# Side-chain changes in a minibinder for a red algal ADF-H domain

The target is an ADF-H domain-containing protein from Rhodophyta.

Target sequence: MASGIAIADKCVEAYKALSKREYGSIILKINDDMSEVGVDKCMPPSAGDLETEWKNLVSGLPENGCRYIISDFSWKETPTVTKSKIIMILWSAEYAPVRHRTVYAASKESVATKMAVQKSIQAVELEDIAYLAIKRDVTK

Starting binder sequence: SRLERLKERFRFLRIRINNLHIEIYILEEELAAASSPGERARLRAAIEARMRQLRYAKASLREVEREIRELEQ

Predicted complex (target, then binder):
């Protein structure tokens, strides 16, 4: 089901910055009146430990809410080779209002298409998006 | 490992339960807007089917959770 919710131009601008590695991740949020997807936060590219920085990012997700995370997710293929993949996570916390979860689910495909993501993941709790769990998914 | 497969199934079931809640919510909104007795009967049956799936998924989740705890002892 398509929701008809608009994707703000700022989201496309943030994605372009992400694709140029000016950001490492961006977090999108549907506004309170459910009319538009906007930018919630933009995070700098990783400058340190990939797993620790990922843990810090996801620890800020709302326990009672939903978000889209678009990330240039990075991992070490070998000690000297770092690879990355642009992924989308639908954060749909178990205790988020069902109406919010419904709207984010309905808009997911439109956002994924607009952001040209390579892989989509749904998460309802933090263990679903632990660094090693995502690394396992993207390296299959 | 068996533990890793159980954890993947636990994650799958939690996501399925979330999606079933979403489906039921949509069907309930459709029922609230429907006036035809035939359409209302169809929607009630669809909701009941999802409620059965939800109960089964929740029972399965409890079983998987128990098995994980036993292996982690």
């Amino acid at each position: 089901m398509a929701s008809g919710i608009a994707i703000a131009d700022k989201c496309v601008e943030a994605y372009k910055a992400l694709s140029k590695r000016e950001y490492g991740s961006i977090i999108l949020k549907i506004n309170d009146d459910m009319s538009e997807v906007g930018v919630d936060k933009c995070m700098p590219p990783s400058a340190g430990d990939l797993e620790t920085e990922w843990k810090n990012l996801v620890s800020g997700l709302p326990e009672n809410g939903c978000r889209y995370i678009i990330s240039d997710f990075s991992w070490k293929e070998t000690p000297t080779v770092t690879k990355s993949k642009i992924i989308m996570i639908l954060w749909s916390a178990e205790y988020a209002p069902v109406r919010h979860r419904t709207v984010y689910a309905a808009s997911k495909e439109s956002v994924a298409t607009k952001m040209a993501v390579q892989k989509s993941i749904q998460a309802v709790e933090l263990e679903d998006i632990a660094y090693l769990a995502i690394k396992r998914d993207v390296t299959k | 490992s068996r533990l890793e497969r159980l954890k993947e199934r636990f994650r799958f079931l939690r996501i399925r339960i979330n999606n079933l809640h979403i489906e039921i919510y949509i069907l309930e909104e459709e029922l609230a807007a429907a006036s035809s007795p035939g359409e209302r009967a169809r929607l009630r049956a669809a909701i009941e089917a999802r409620m059965r799936q939800l109960r089964y998924a929740k029972a399965s989740l409890r079983e998987v959770e128990r098995e994980i705890r036993e292996l982690e002892q």

Nothing here is measured; every structure and outcome is a computed prediction.

## 1. Positions 10, 11 and 22

The first step changes F to Y at position 10, R to L at position 11 and I to S at position 22, all in the binder's first helix. In the starting design, which is the current lead, F10 grazes target E125 and I22 rests on target R101 and T102. Binder R11 forms a salt bridge with target D128 and a hydrogen bond to the backbone of target Q122.

Introducing these changes leaves predicted affinity about the same, and they are not kept. Binder L11 and S22 have no lasting contacts, while Y10 brushes target R136. The binder sits differently, which may offset the losses.

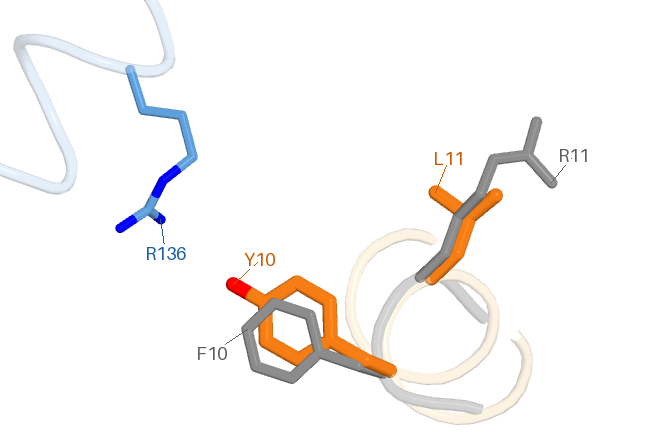
R to L at position 11 and F to Y at position 10, with the old binder laid onto the new pose, old side chains gray, new ones orange and target R136 blue. Here and below, any dashes link polar atoms that lie close in one sampled model; the text counts only contacts that most of the models share.

## 2. Positions 14, 15 and 21

This step changes R to D at position 14, I to V at position 15 and H to D at position 21. Binder R14 forms salt bridges with target E94 and E125, I15 lies against target Q122, and H21 skims target V98 and R101.

The combination is predicted to weaken binding, and the variant has no well-defined placement. Putting an acid opposite two glutamates is a plausible cause, though the other changes may contribute.

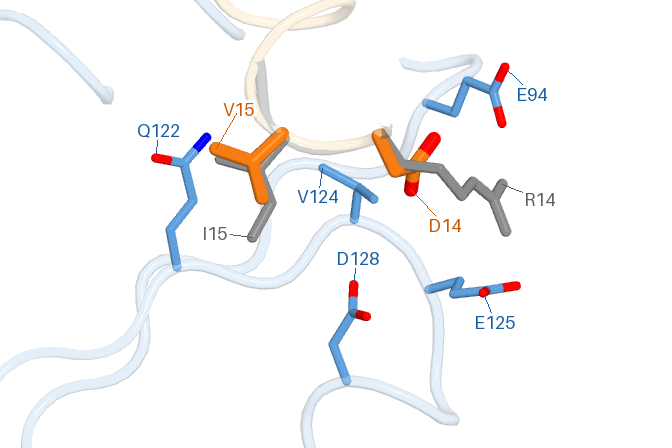
R to D at position 14 and I to V at position 15, overlaid on the earlier pose beside target E94, Q122 and E125.

## 3. Positions 11, 14 and 19

The changes are R to Q at position 11, R to K at position 14 and N to H at position 19. The binder's two arginines pair with target D128, E94 and E125, and its N19 hydrogen-bonds to target Q122.

Swapping these in is expected to leave a weaker binder. Its position on the target is uncertain. Glutamine lacks arginine's charge and lysine its broad hydrogen-bonding head, so the grip on the acids may suffer.

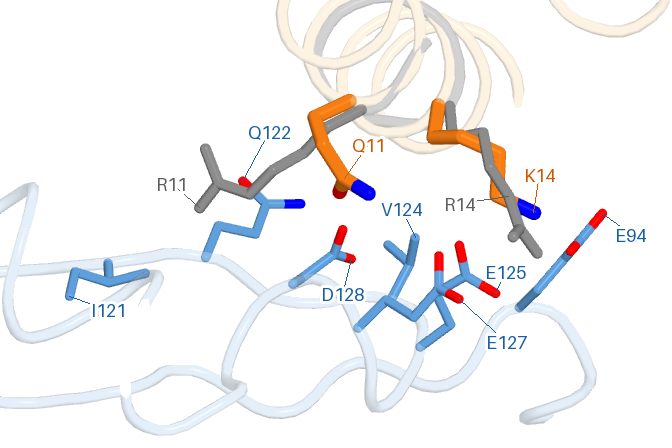
R to Q at position 11 and R to K at position 14, overlaid on the earlier pose beside target E94, E125 and D128.

## 4. Position 15

The sole change is I to K at position 15, where the binder's isoleucine leans on target Q122.

The computed verdict is that this destabilizes binding, and no reliable arrangement emerges. Although target D128 is nearby, a long, flexible cation seems a poor substitute for compact packing here.

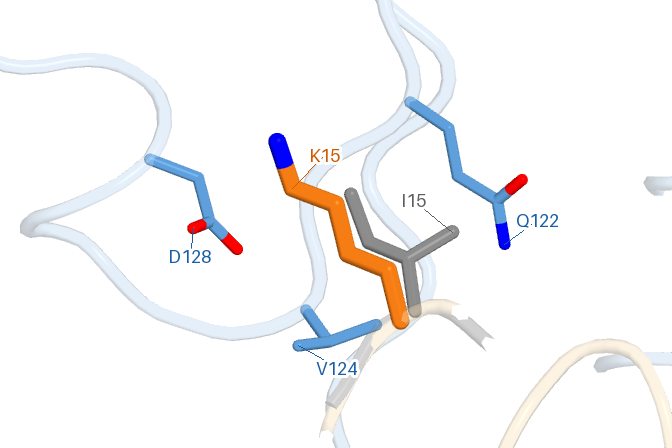
I to K at position 15, with target Q122, V124 and D128.

## 5. Positions 18, 22 and 26

This step combines N to W at position 18, I to N at position 22 and I to T at position 26. Binder N18 hydrogen-bonds to target R101 and touches target V124, while the isoleucines together cover target R101, T102 and M1.

Modelled affinity stands below that of the current lead, with no dependable contacts to inspect. Tryptophan may crowd its site, or the smaller polar residues may give up useful packing.

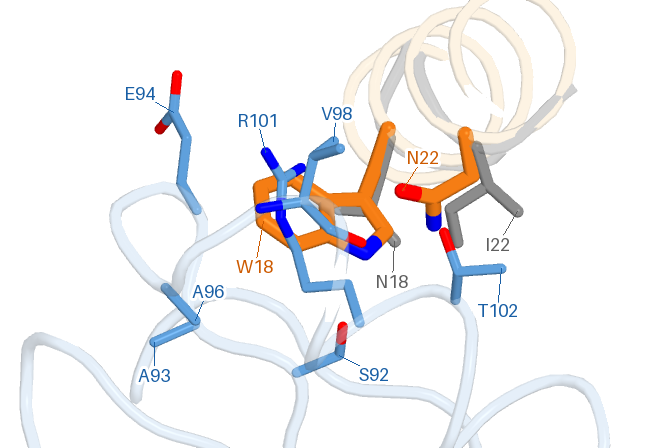
N to W at position 18 and I to N at position 22, overlaid on the earlier pose beside target S92, R101 and T102.

## 6. Positions 14, 15 and 21

Here the binder takes R to N at position 14, I to Q at position 15 and H to S at position 21. The old residues respectively pair with target E94 and E125, lean on target Q122, and graze target V98 and R101.

Carrying these changes, the binder is predicted to be weaker than the current lead, and its placement is unresolved. As in step 2, position 14 loses its positive charge, a possible shared cause that neither step isolates.

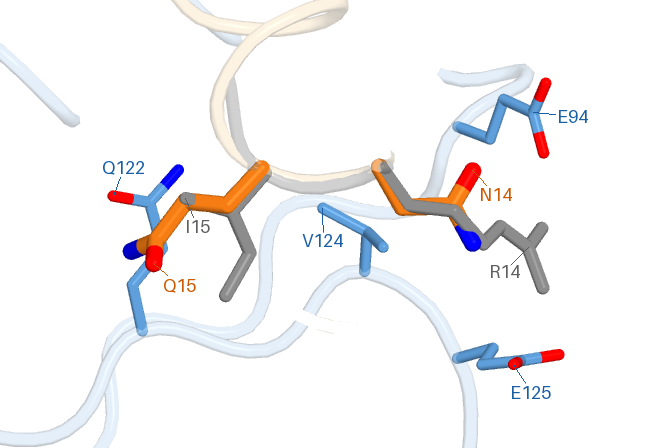
R to N at position 14 and I to Q at position 15, overlaid on the earlier pose beside target E94, Q122 and E125.

## 7. Positions 19, 26 and 34

The changes are N to D at position 19, I to T at position 26 and A to S at position 34. Binder N19 hydrogen-bonds to target Q122, I26 meets target M1 and T102, and binder A34 lies in a loop without a regular target partner.

Introducing the three decreases predicted affinity and leaves the docking unclear. Reduced nonpolar contact at position 26, shared with step 5, is one candidate explanation.

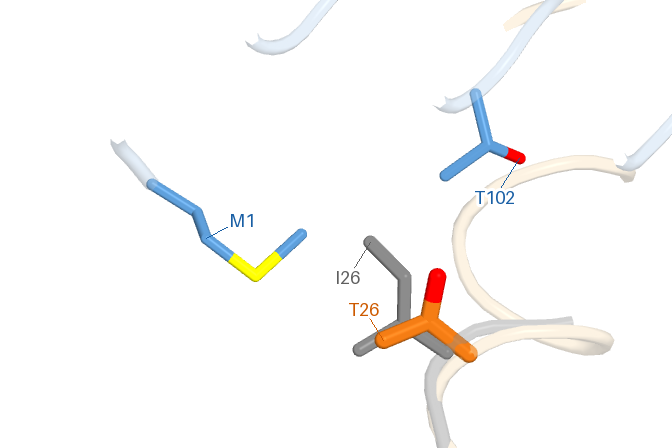
I to T at position 26, overlaid on the earlier pose beside target M1 and T102.

## 8. Position 11

R to L at position 11 now appears alone. The binder's arginine engages target D128 and the backbone of target Q122.

The change is predicted to weaken binding, with no settled pose. Leucine's side chain can form neither a salt bridge nor a hydrogen bond, which probably explains the loss. Its tolerance in step 1 may depend on the accompanying changes and the different pose.

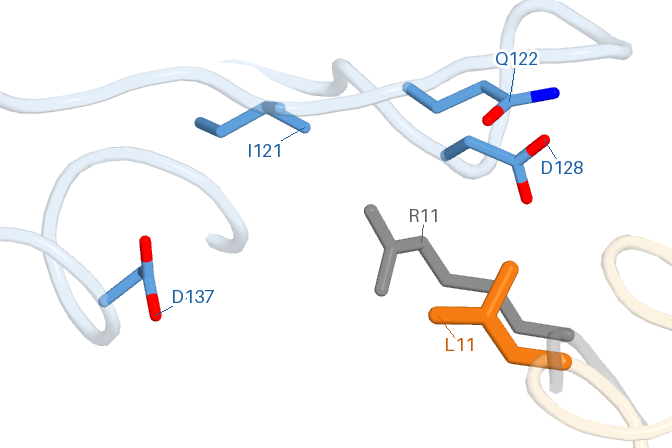
R to L at position 11, with target Q122, D128 and D137.

## 9. Position 21

This step changes H to E at position 21, where the binder's histidine only skims target V98 and R101.

The computed verdict is that this stabilizes binding, and the variant becomes the current lead. Binder E21 forms a salt bridge with target R101. The gain likely comes from turning a marginal contact into a charge pair, with glutamate long enough to reach.

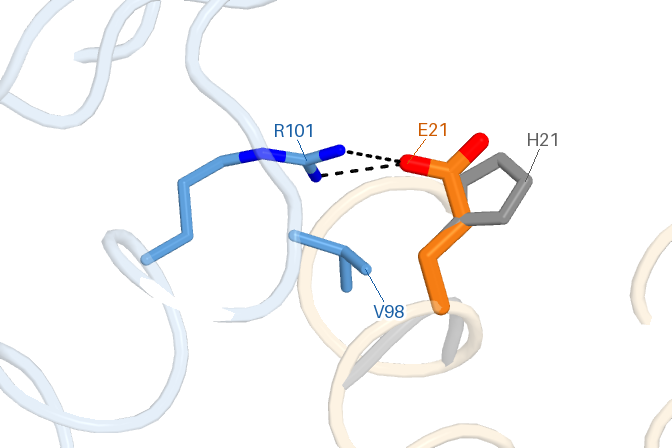
H to E at position 21, with target V98 and R101.

## 10. Position 25

The change is Y to W at position 25. The binder's tyrosine lies across V98, R99 and T102 on a target helix.

Predicted affinity stands far below that of the current lead, and the variant cannot be placed with confidence. Both residues are aromatic, so the larger, differently shaped indole may fit this surface badly; loss of the hydroxyl could also matter.

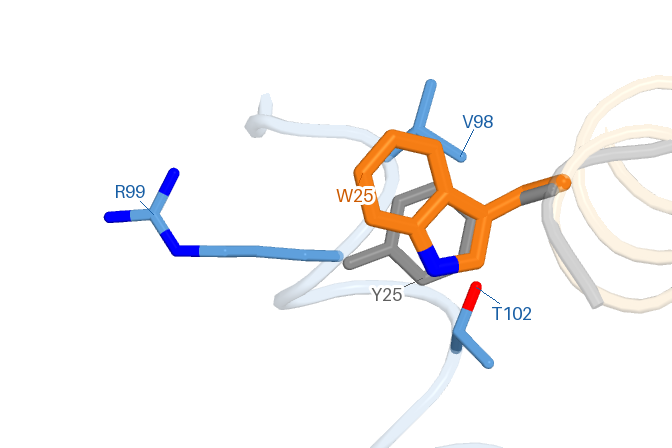
Y to W at position 25, with target V98, R99 and T102.

## 11. Positions 18, 54 and 55

This step joins N to S at position 18 with L to S at position 54 and R to Q at position 55. Binder N18 contacts target R101 and V124, whereas the other two, in the binder's second helix, have no persistent target contact.

Carrying these changes, the binder is expected to be about as strong as the current lead, which stays. Binder S18 keeps the hydrogen bond to target R101, perhaps enough despite losing target V124. Positions 54 and 55 remain unengaged.

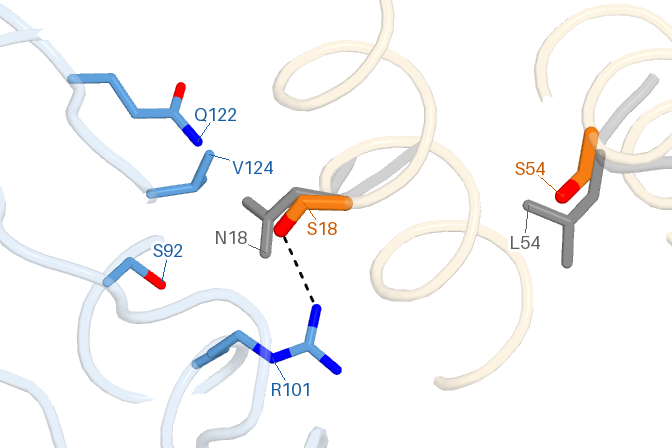
N to S at position 18 and L to S at position 54, with target S92, R101 and V124.

## 12. Position 10

The change is F to R at position 10, where the binder's phenylalanine lightly touches target E125.

Introducing arginine increases predicted affinity, and this design becomes the current lead. Binder R10 forms a salt bridge with target E127. Its neighbours adjust: R11 gains a bridge to target D137, and R14 trades target E94 for E127. A cation apparently suits this acidic patch better than a little-used aromatic ring.

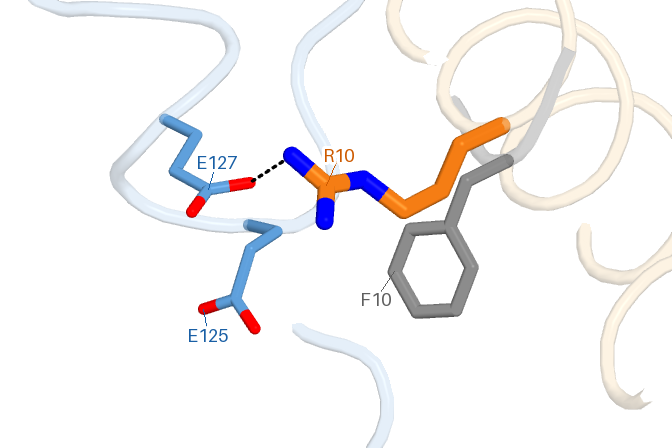
F to R at position 10, with target E125 and E127.

## 13. Position 18

This step changes N to H at position 18. The binder's asparagine hydrogen-bonds to target R101 and rests against target V124.

The change is predicted to weaken binding. Yet binder H18 hydrogen-bonds to target S92 and R101 and packs against both, as well as target V124. These richer contacts do not explain the result.

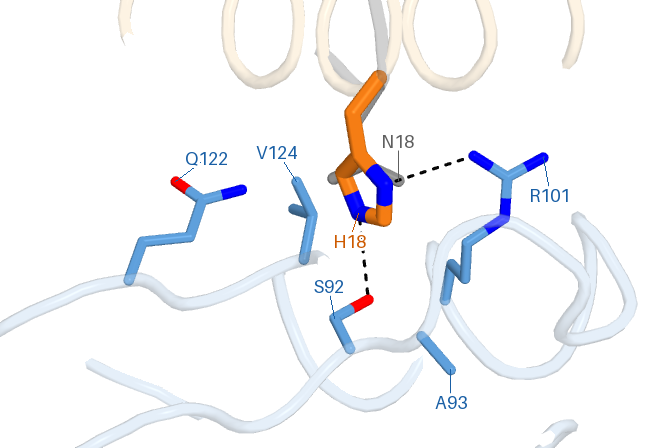
N to H at position 18, with target S92, R101 and V124.

## 14. Positions 15, 18 and 19

The changes are I to H at position 15, N to H at position 18 and N to D at position 19. Binder I15 and N19 both meet target Q122, while binder N18 contacts target R101 and V124.

Swapping in all three is expected to give a stronger binder, which becomes the current lead. Binder H15 hydrogen-bonds to target Q122 and D128 and nestles against both and V124. Binder H18 hydrogen-bonds to target S92 and presses on S92, R101 and V124. Binder D19 keeps the bond to target Q122, while R11 loses its packing against target D128 and its bridge to target D137.

Histidine's ability to pack and hydrogen-bond at once may suit this mixed surface. Since binder H18 is unfavorable alone and D19 belongs to the unfavorable set in step 7, context seems important, and no single change can take the credit.

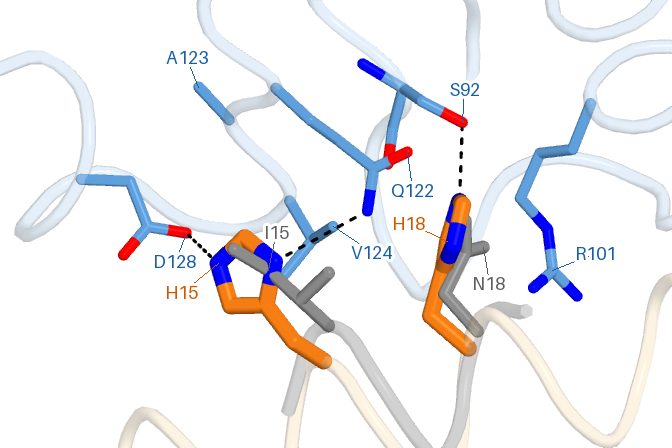
N to H at position 18 and I to H at position 15, with target S92, R101, Q122, V124 and D128.

## 15. Position 22

The change is I to M at position 22, where the binder's isoleucine sits on target R101 and T102.

The computed verdict is that this destabilizes binding. Methionine keeps both partners and reaches target A105, but binder H15 loses its hydrogen bond to target Q122, and H18 its packing against target S92. The longer side chain may disturb the fit further along the helix.

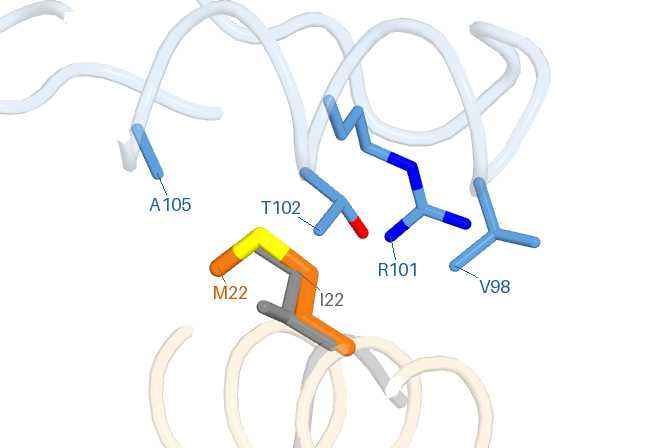
I to M at position 22, with target R101, T102 and A105.

## 16. Positions 18, 19 and 25

This step changes H to V at position 18, D to L at position 19 and Y to Q at position 25. Binder H18 and D19 hydrogen-bond to target S92 and Q122 respectively, and Y25 covers target V98, R99 and T102.

Modelled affinity stands far below that of the current lead, and no trustworthy pose remains. Removing hydrogen-bonding groups and an aromatic ring together probably undermines several parts of the interface, in unknown proportions.

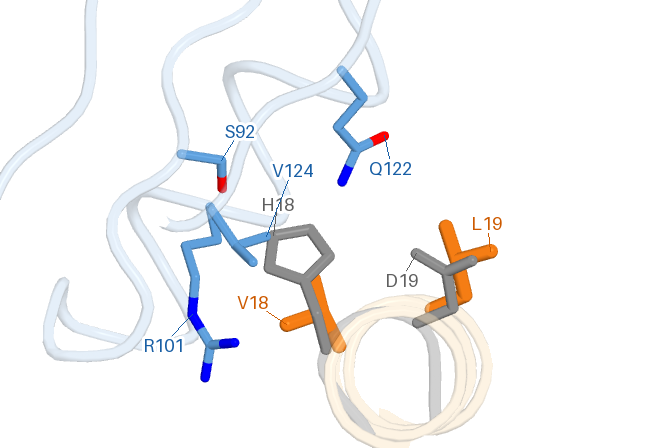
H to V at position 18 and D to L at position 19, with target S92, R101, Q122 and V124.

## 17. Position 21

The change is E to Q at position 21, whose glutamate forms a salt bridge with target R101.

Carrying glutamine, the binder is predicted to be little different from the current lead, so E21 is retained. Binder Q21 hydrogen-bonds to target R101, suggesting that a polar group with suitable reach matters more than the charge itself.

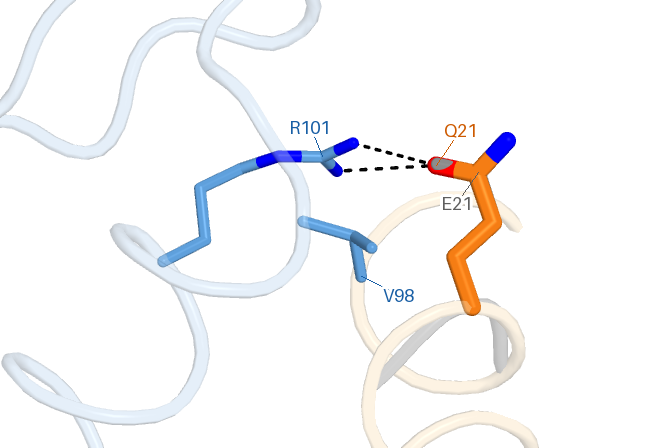
E to Q at position 21, with target V98 and R101.

## 18. Positions 15, 49 and 68

The changes are H to R at position 15, A to K at position 49 and I to L at position 68. Binder H15 fits among target Q122, V124 and D128; the other two lie in the binder's second helix without steady target partners.

Introducing these changes greatly decreases predicted affinity. Binder R15 forms a salt bridge with target D128 and hydrogen-bonds to the backbone of target Q122, but the ring's packing is gone. That loss is a likely cause, although binder K49 and L68, still unengaged, could act through the fold.

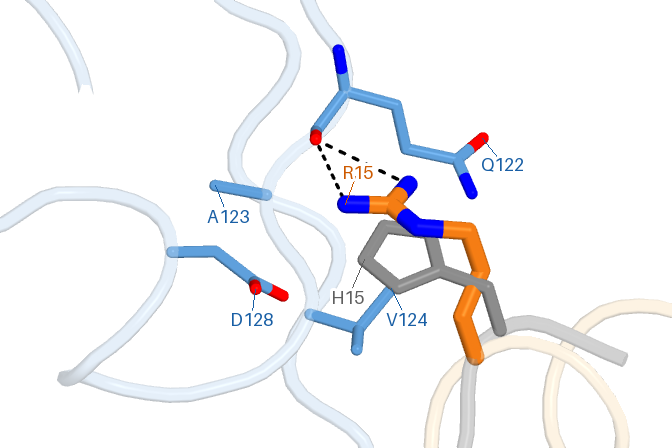
H to R at position 15, with target Q122, V124 and D128.

## 19. Position 15

This step changes H to T at position 15. The binder's histidine hydrogen-bonds to target Q122 and D128 and also lies against target V124.

Swapping in threonine is expected to leave a weaker binder. Binder T15 only brushes those residues, and new packing of binder R11 against target E127 does not compensate. Threonine is probably too short to fill the site.

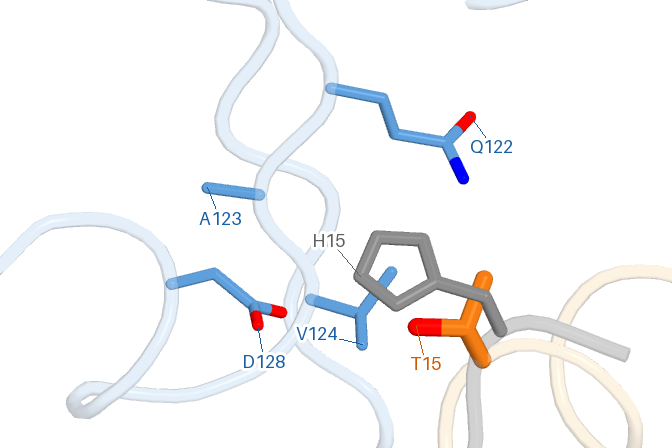
H to T at position 15, with target Q122, V124 and D128.

## What the target wants from a binder

The best design is that of step 14, predicted to bind far more strongly than the start. It carries F to R at position 10, I to H at position 15, N to H at position 18, N to D at position 19 and H to E at position 21.

Final binder sequence: SRLERLKERRRFLRHRIHDLEIEIYILEEELAAASSPGERARLRAAIEARMRQLRYAKASLREVEREIRELEQ

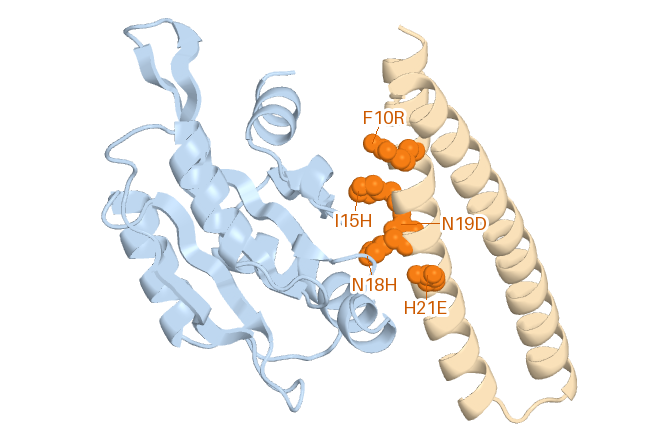
The final complex, with the target pale blue, the binder pale orange and side chains that differ from the start as orange spheres.

The predictions favor an interface carried by the binder's first helix. At one end, arginines at positions 10, 11 and 14 pair with target E127, D128 and E125 respectively. In the middle, binder H15, H18 and D19 are favored as a set, combining packing and hydrogen bonds around target S92, Q122, V124 and D128. Glutamate or glutamine at position 21 engages target R101. At the other end, binder I22, Y25 and I26 cover the target helix around T102.

The predictions disfavor long cations or a short threonine at position 15, histidine at position 18 on its own, methionine at position 22 and especially tryptophan at position 25. Variants that remove the interface arginines or make the packing isoleucines polar also generally fare worse. Extra contacts at one position do not guarantee better predicted binding, so each side chain is best judged together with its neighbours.